# Mutational analysis of a nanobody designed against a MarR-family regulator

The starting design was a 114-residue nanobody (VHH) that could not be placed with confidence on its target, a MarR-family DNA-binding transcriptional regulator from Litchfieldia. All structures, and all gains, losses and ties described here, were computed rather than measured.

Target sequence: MNSKLNQNFRLNNYTISYEQWQVLSRLYEQDGLTQSQLAIKIERDQGSISRLIDNMLKQELVTRQSNENDRRINHIYLTDLSKNIREDLEKLALKTISQATQNMSKEQLQTCLQMLDQIRDNLE

Starting design: QVQLVESGGGLVQAEGSLRLSCLVSGDVSNFIAIGWYRQAPGKQREFVARILNNGKKNYADSVRGRFTISKDNSKKTLYLQMGSLQPEDTAVYYCRLLSEDGYWGQGTQVTVSS

A model of the two together, with the target as the first chain:
């Protein structure tokens, strides 16, 4: 799924990675999340989320604002650029999901997700 | 490696027009947007205009209706047609490619005299 999403973005001339999409999708739901909140929501450690956010800052996909009461806390906001591409990215993400689940029933998808959850739980 | 080279800057009188060009070299098949930014003396660099890779164009409010951004893919050139220029438009204008690495040109000076 991740490779196909990246492929669909590239075919439409976007350089947005799956990881960057994970950040954007969370901010589309709730803008102004902290870096720590984003790390938790997309299951990444603080170092890897920091590098990801730095890259997104360079691309003007997000801005970072220090919390007024604690300068160690950084809030991450969408830019006009990332808001303007939202519909295109959401359509490509839905296309990827549709491609990945082609010829799969709802029951097959639910079983697959349960099996993946079990694998993850066993490895924790 | 991507290089951006701006040209077309200069001195122009108020209410005049100027067209900036940005020649893009290197592999630019994967980008988010390409556009123009400017920095006046003593001020922060600010957004002017951009073309998203889906073709949509965005303009800063201060230039909307006066400036037109365009590109010619066959010449790998980005343009900024600037009309109705005012002294407040005096700045160094930079071409920028918004991609993974983010590229800037070296800038071209635009000076609008009253």
């Amino acid at each position: 799924m991740n490779s196909k999403l990246n492929q669909n973005f590239r075919l439409n001339n976007y350089t947005i990675s799956y990881e960057q999409w994970q950040v954007l999708s969370r901010l589309y739901e709730q803008d102004g999340l902290t870096q720590s909140q984003l790390a938790i929501k997309i299951e990444r450690d603080q170092g890897s989320i920091s590098r990801l956010i730095d890259n997104m800052l360079k691309q003007e996909l997000v801005t970072r604002q220090s919390n007024e009461n604690d300068r160690r806390i950084n809030h991450i906001y969408l830019t006009d650029l990332s808001k303007n591409i939202r519909e295109d990215l959401e359509k490509l993400a839905l296309k990827t999901i549709s491609q990945a689940t082609q010829n799969m029933s709802k029951e097959q998808l639910q079983t697959c997700l349960q099996m993946l959850d079990q694998i993850r739980d066993n490895l924790e | 490696q991507v290089q951006l080279v701006e040209s077309g800057g200069g001195l122009v009188q108020a209410e005049g027009s100027l067209r900036l060009s940005c020649l893009v070299s290197g592999d630019v098949s994967n980008f988010i947007a390409i556009g123009w930014y400017r920095q006046a003396p003593g001020k922060q660099r600010e957004f002017v205009a951009r073309i998203l890779n889906n073709g949509k164009k965005n303009y800063a409010d201060s230039v909307r209706g006066r400036f037109t951004i365009s590109k010619d893919n066959s010449k790998k050139t980005l343009y900024l047609q600037m009309g109705s220029l005012q002294p407040e438009d005096t700045a160094v204008y930079y071409c920028r490619l918004l991609s993974e690495d983010g590229y800037w040109g070296q800038g071209t000076q635009v000076t609008v005299s009253s």

Residues were numbered sequentially along each chain, without an antibody numbering scheme. Each mutant was made from, and compared with, the best design up to that point, termed the working design.

## 1. S99L

The S99L mutation, in CDR3, shifted predicted binding downward. It replaced a small hydroxyl side chain with a larger, hydrophobic one. Neither version had a reliable pose, so no contact could explain the decline, and Ser99 was retained.

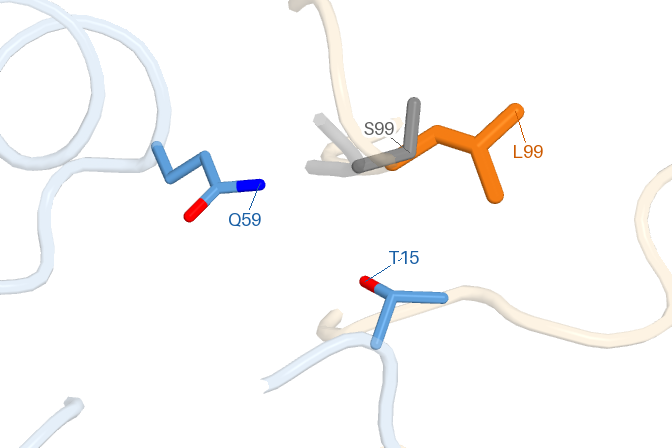
S99L near target Thr15 and Gln59, with the old side chain in gray, the new one in orange and target residues in blue, as in all close-ups. The close-ups each come from a single predicted structure, whose polar contacts are dashed; the description keeps to bonds found in a majority of the models.

## 2. S99N

The computed effect of S99N on binding was neutral, and the working design was unchanged. The pose remained uncertain, but comparison with leucine suggested that this position tolerated a modest polar side chain better than a hydrophobic one.

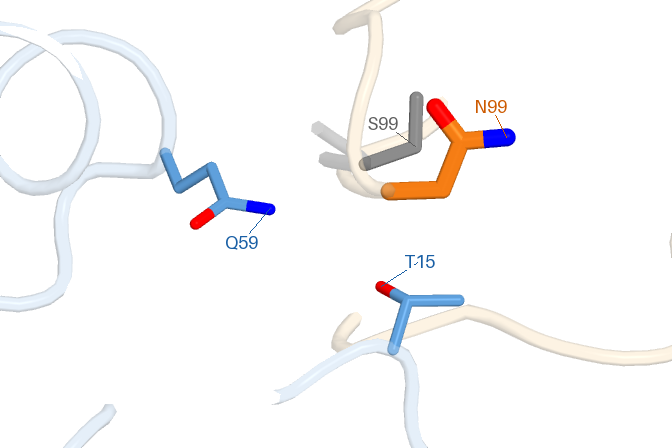
S99N with target Thr15 and Gln59.

## 3. E100D

The E100D mutant was predicted to bind about as tightly as the working design and was not adopted. The mutation shortened a CDR3 side chain by one methylene group while preserving its negative charge. Neither form had a dependable placement on the target.

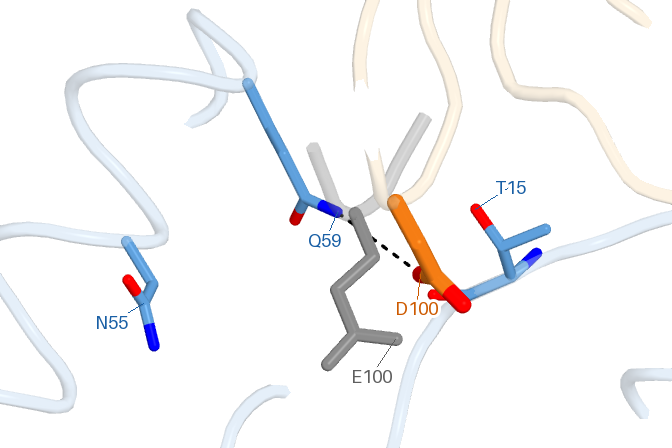
E100D with target Thr15, Asn55 and Gln59.

## 4. F31N+L98K

With F31N+L98K, modelled binding deteriorated, and the pair was discarded. An aromatic residue in CDR1 became a polar amide, and an aliphatic residue in CDR3 became positively charged. Losing hydrophobic surface may have been costly, but the pose was unresolved and neither mutation could be blamed individually.

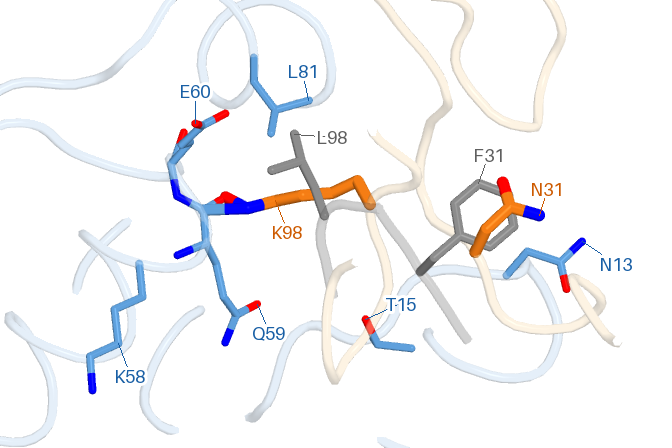
F31N+L98K with target Asn13, Thr15, Lys58, Gln59, Glu60 and Leu81.

## 5. E100S

Given E100S, the mutant was expected roughly to equal the working design. A pose could now be discerned, in which Ser100 only grazed target Thr15 and Gln59. The negative charge appeared dispensable in this background, but removing it brought no clear advantage, so Glu100 stayed.

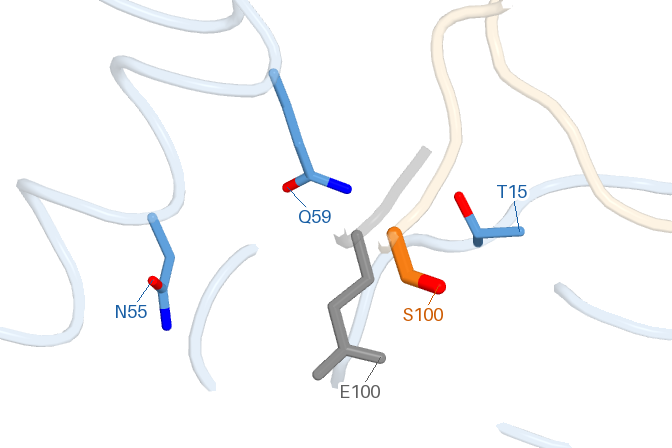
E100S with target Thr15, Asn55 and Gln59.

## 6. A33S

For A33S, the direction of predicted binding was downward. The mutation added a hydroxyl group to a small, nonpolar CDR1 side chain. With no trustworthy pose for either residue, the cause could not be identified, and Ala33 was kept.

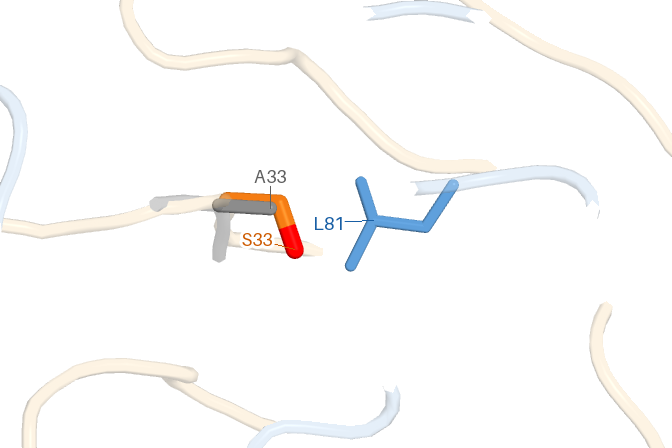
A33S with target Leu81.

## 7. R50N

R50N had a negative effect on computed binding and was not carried forward. A long, positively charged CDR2 side chain gave way to a short, neutral one. Reach or charge may have mattered, although both poses were too uncertain to distinguish these possibilities.

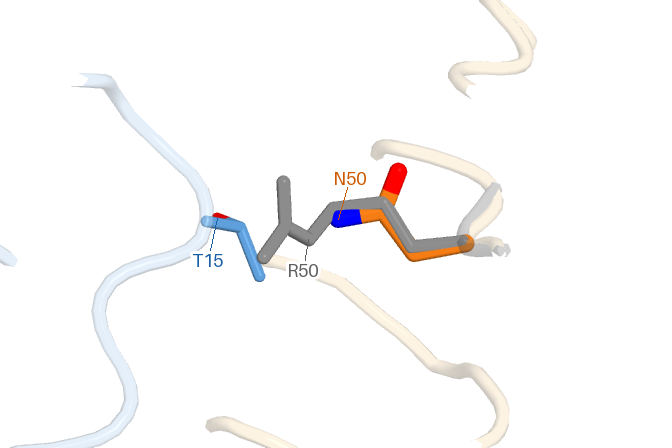
R50N with target Thr15, the old binder being superimposed on the new pose.

## 8. N58V+L98I

The N58V+L98I mutant was predicted to bind more tightly and became the working design. Unlike its parent, it had a defined pose. Ile98 in CDR3 rested against target Gln59, Glu60 and Leu81, while Val58 in CDR2 lightly brushed target Asn84.

Both new residues were hydrophobic and β-branched, which may have favored an extended backbone and close packing. Their separate contributions were not established.

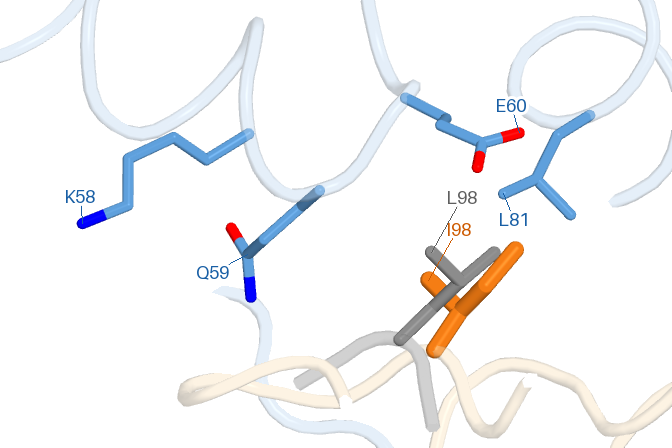
L98I with target Lys58, Gln59, Glu60 and Leu81.

## 9. R96S+S99D

Under R96S+S99D, modelled binding deteriorated sharply, and these CDR3 mutations were rejected. In the working design, Arg96 lay against target Glu60, formed a salt bridge with it and hydrogen-bonded to the backbone of target Lys58. The backbone of Ser99 hydrogen-bonded to target Gln59.

The mutant had no reliable pose. Removing a positive charge and adding a negative one plausibly disfavored the approach to Glu60, although the two effects were confounded.

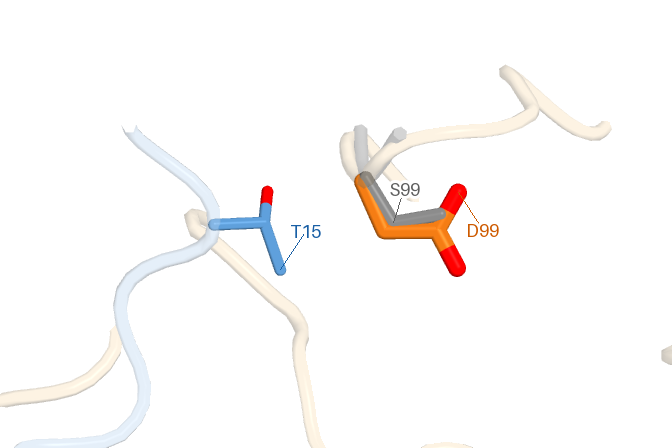
S99D with target Thr15, the mutant being superimposed on the earlier design's pose.

## 10. L52R

Given L52R, the mutant was expected to fall far short of the working design. Leu52 in CDR2 had rested against Asn84 on a target helix, whereas the arginine mutant could not be confidently positioned. A long, charged side chain probably suited this contact poorly, and leucine was retained.

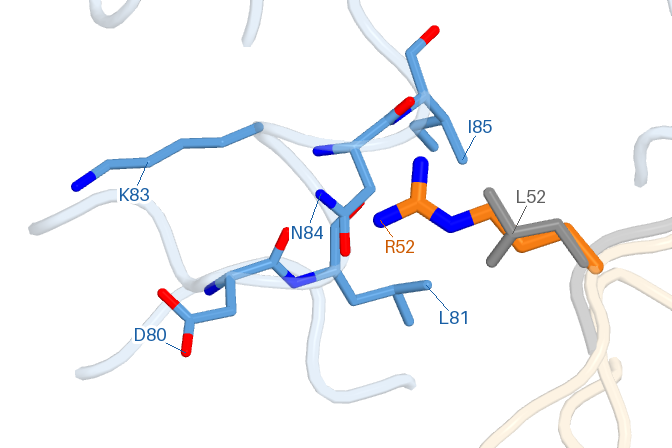
L52R with target Asp80, Leu81, Lys83, Asn84 and Ile85, the mutant being superimposed on the earlier design's pose.

## 11. A33G

A33G moved predicted binding steeply downward and was discarded. Ala33 had made only marginal contact with target Leu81, yet without its methyl group the pose became indeterminate. So light a contact hardly explained the loss. Glycine may also have loosened the backbone next to the binder's Ile32.

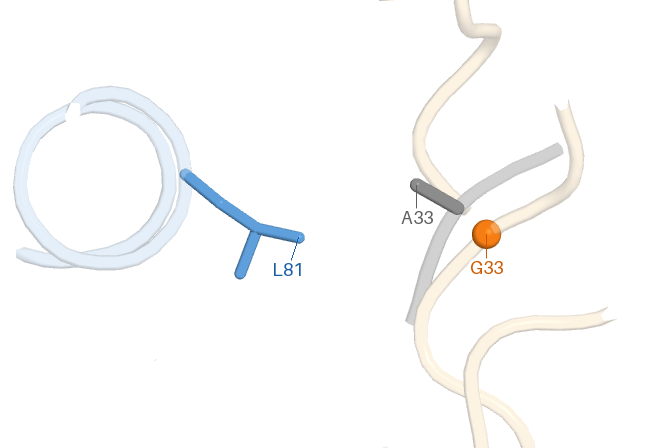
A33G with target Leu81.

## 12. N53G

The computed effect of N53G was positive, and this mutant became the working design. Asn53 in CDR2 had contacted target loop residues Asn13 and Tyr14 and hydrogen-bonded to the Asn13 backbone. Gly53 merely skimmed both residues.

Neighboring binder residues gained contacts, however. Arg50 hydrogen-bonded to target Asn84, Leu52 reached target Ile85, and Val58 settled against Asn84. Removing the side chain apparently let CDR2 sit closer to the helix, outweighing the lost hydrogen bond.

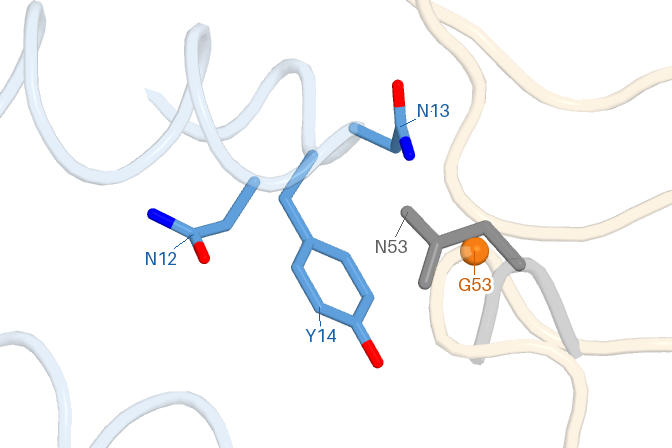
N53G with target Asn12, Asn13 and Tyr14.

## 13. I32M

The I32M mutant was predicted to bind less tightly than the working design, which kept its isoleucine. Ile32 in CDR1 had nestled among target Ile16, Leu61 and Leu81. Methionine preserved the contacts with Ile16 and Leu61 and reached Tyr14 and Gln59, but lost Leu81.

The backbone hydrogen bond between binder Phe31 and target Asn13 also disappeared. The longer, unbranched side chain probably shifted CDR1, suggesting that shape mattered here as well as hydrophobicity.

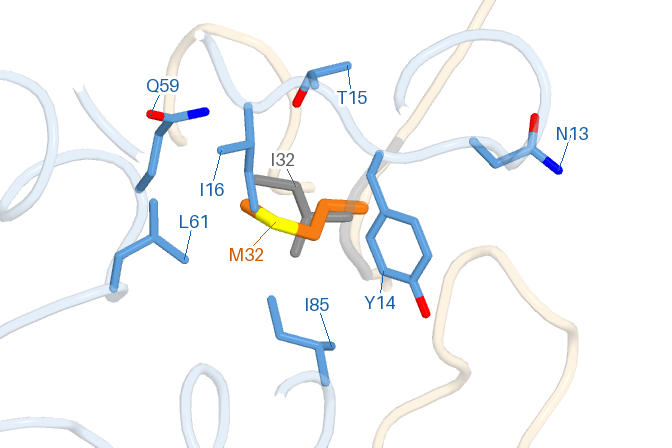
I32M with target Asn13, Tyr14, Thr15, Ile16, Gln59, Leu61 and Ile85.

## 14. R96M

With R96M, modelled binding deteriorated severely, and Arg96 was kept. Methionine offered much of arginine's length but could form neither the salt bridge to target Glu60 nor the hydrogen bond to the target Lys58 backbone. No credible pose remained. This single mutation pointed to the charged guanidinium group as an anchor, consistent with the result for R96S+S99D.

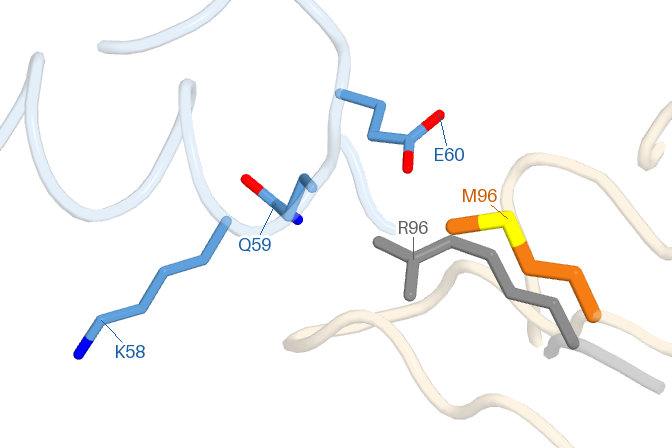
R96M with target Lys58, Gln59 and Glu60.

## 15. L52D

Given L52D, the mutant was expected to fall far below the working design and was set aside. Leu52 had lain against target Asn84 and Ile85, whereas aspartate left the pose unresolved. Since arginine had also been strongly disfavored, the position seemed to need a nonpolar side chain, probably because a charge of either sign would be costly to bury there.

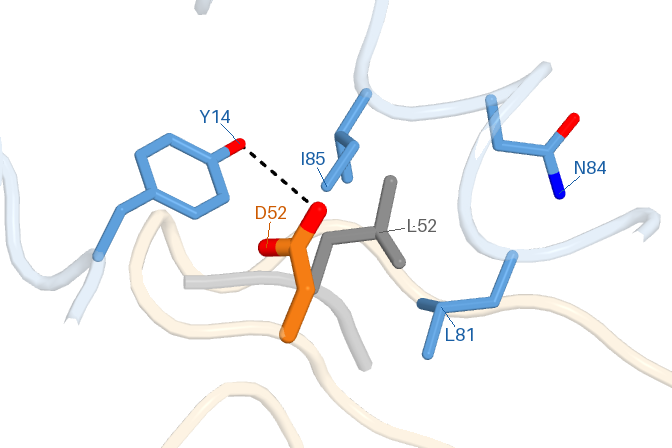
L52D with target Tyr14, Leu81, Asn84 and Ile85.

## 16. A33T

For A33T, predicted binding went downward, and Ala33 again stayed. Threonine pressed against target Leu81, which alanine had only brushed. In exchange, binder Ile98 lost its contact with Leu81, framework Tyr37 no longer lay against target Glu60, and Arg96 lost its hydrogen bond to the target Lys58 backbone.

The extra bulk appeared to displace its neighbors. With serine and glycine also disfavored, alanine seemed to offer the best balance of small size, nonpolar character and backbone restraint.

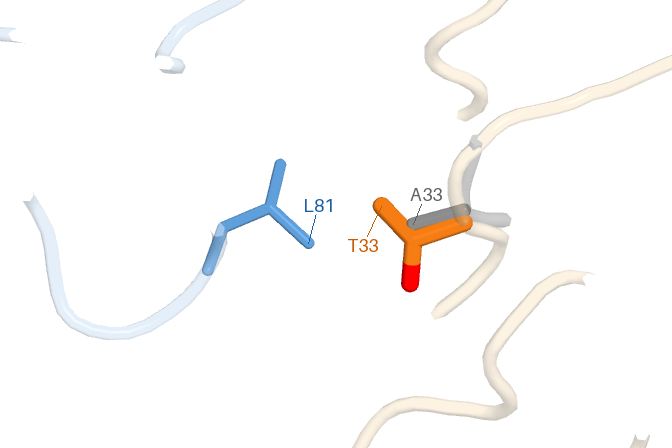
A33T with target Leu81.

## 17. E100D

Introduced into the current background, E100D had a positive effect on computed binding and entered the working design. Glu100 had formed a salt bridge with target Arg10, contacted target Thr15 and hydrogen-bonded to it through its own backbone. Asp100 only grazed target Thr15 and Gln59.

These contacts did not explain the gain. The same mutation had been neutral in the starting design, so its value apparently depended on the intervening mutations.

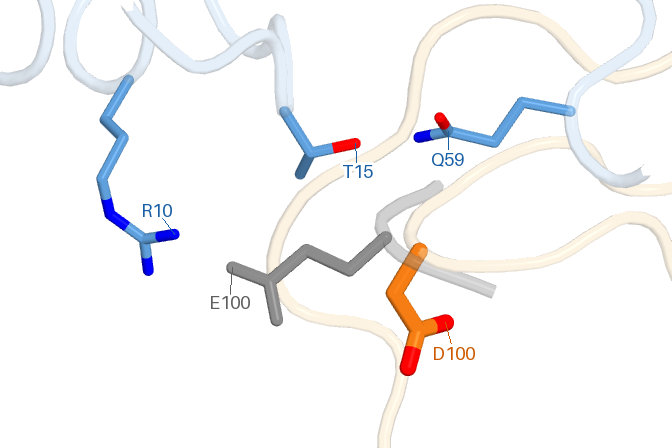
E100D with target Arg10, Thr15 and Gln59.

## 18. N54S

The N54S mutant was predicted to bind more tightly than the working design and replaced it. Asn54 in CDR2 had hydrogen-bonded to target Asp88. Serine preserved that bond, came to rest against target Tyr14 and formed a backbone hydrogen bond to it. Binder Ile32 also gained contact with target Thr15. The shorter polar side chain probably allowed a closer approach to the target loop without giving up Asp88.

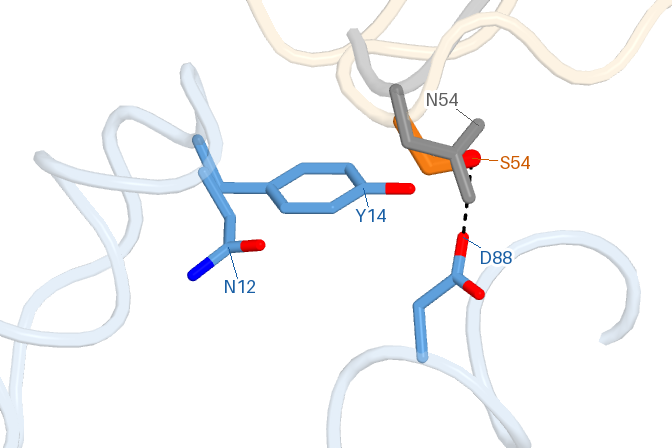
N54S with target Asn12, Tyr14 and Asp88.

## The final design and the requirements of the target

The best design overall carried N53G+N54S+N58V+L98I+E100D. Its predicted binding was far better than that of the starting design, although its interface was modelled with only moderate confidence.

Final design: QVQLVESGGGLVQAEGSLRLSCLVSGDVSNFIAIGWYRQAPGKQREFVARILGSGKKVYADSVRGRFTISKDNSKKTLYLQMGSLQPEDTAVYYCRLISDDGYWGQGTQVTVSS

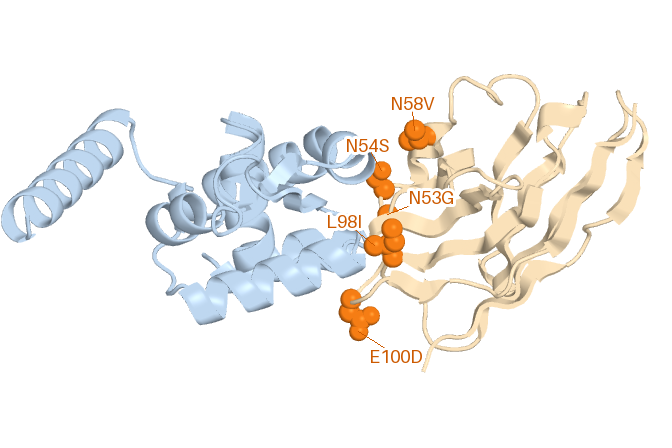
The whole final complex, with the target in pale blue, the binder in pale orange and the side chains that differ from the start as orange spheres.

The predictions favored compact hydrophobic side chains against the nonpolar part of the site. Binder Ile32 contacted target Tyr14, Thr15, Ile16, Leu61, Leu81 and Ile85, and Leu52 covered target Asn84 and Ile85. Ile98 lay against target Gln59, Glu60 and Leu81, and Val58 against Asn84, though these two mutations were only assessed together.

Target Glu60 favored positively charged partners. It formed salt bridges with binder Arg96 and Arg50 and a hydrogen bond with Tyr37, while Arg50 also hydrogen-bonded to target Asn84. Around this center, the binder's backbone supplied hydrogen bonds from Phe31 to target Asn13, from Ser99 to Thr15 and Gln59, and from Gly102 to Lys58.

Small residues were preferred at several binder positions: alanine at 33, glycine at 53 and serine at 54, the last engaging target Tyr14 and Asp88. Aspartate was preferred to glutamate at 100 only in the later background. The predictions argued against a charge at 52, loss of arginine at 50 or 96, methionine at 32, leucine at 99, and glycine, serine or threonine at 33. Overall, they favored side chains that let neighboring contacts form, even at the cost of an individual hydrogen bond.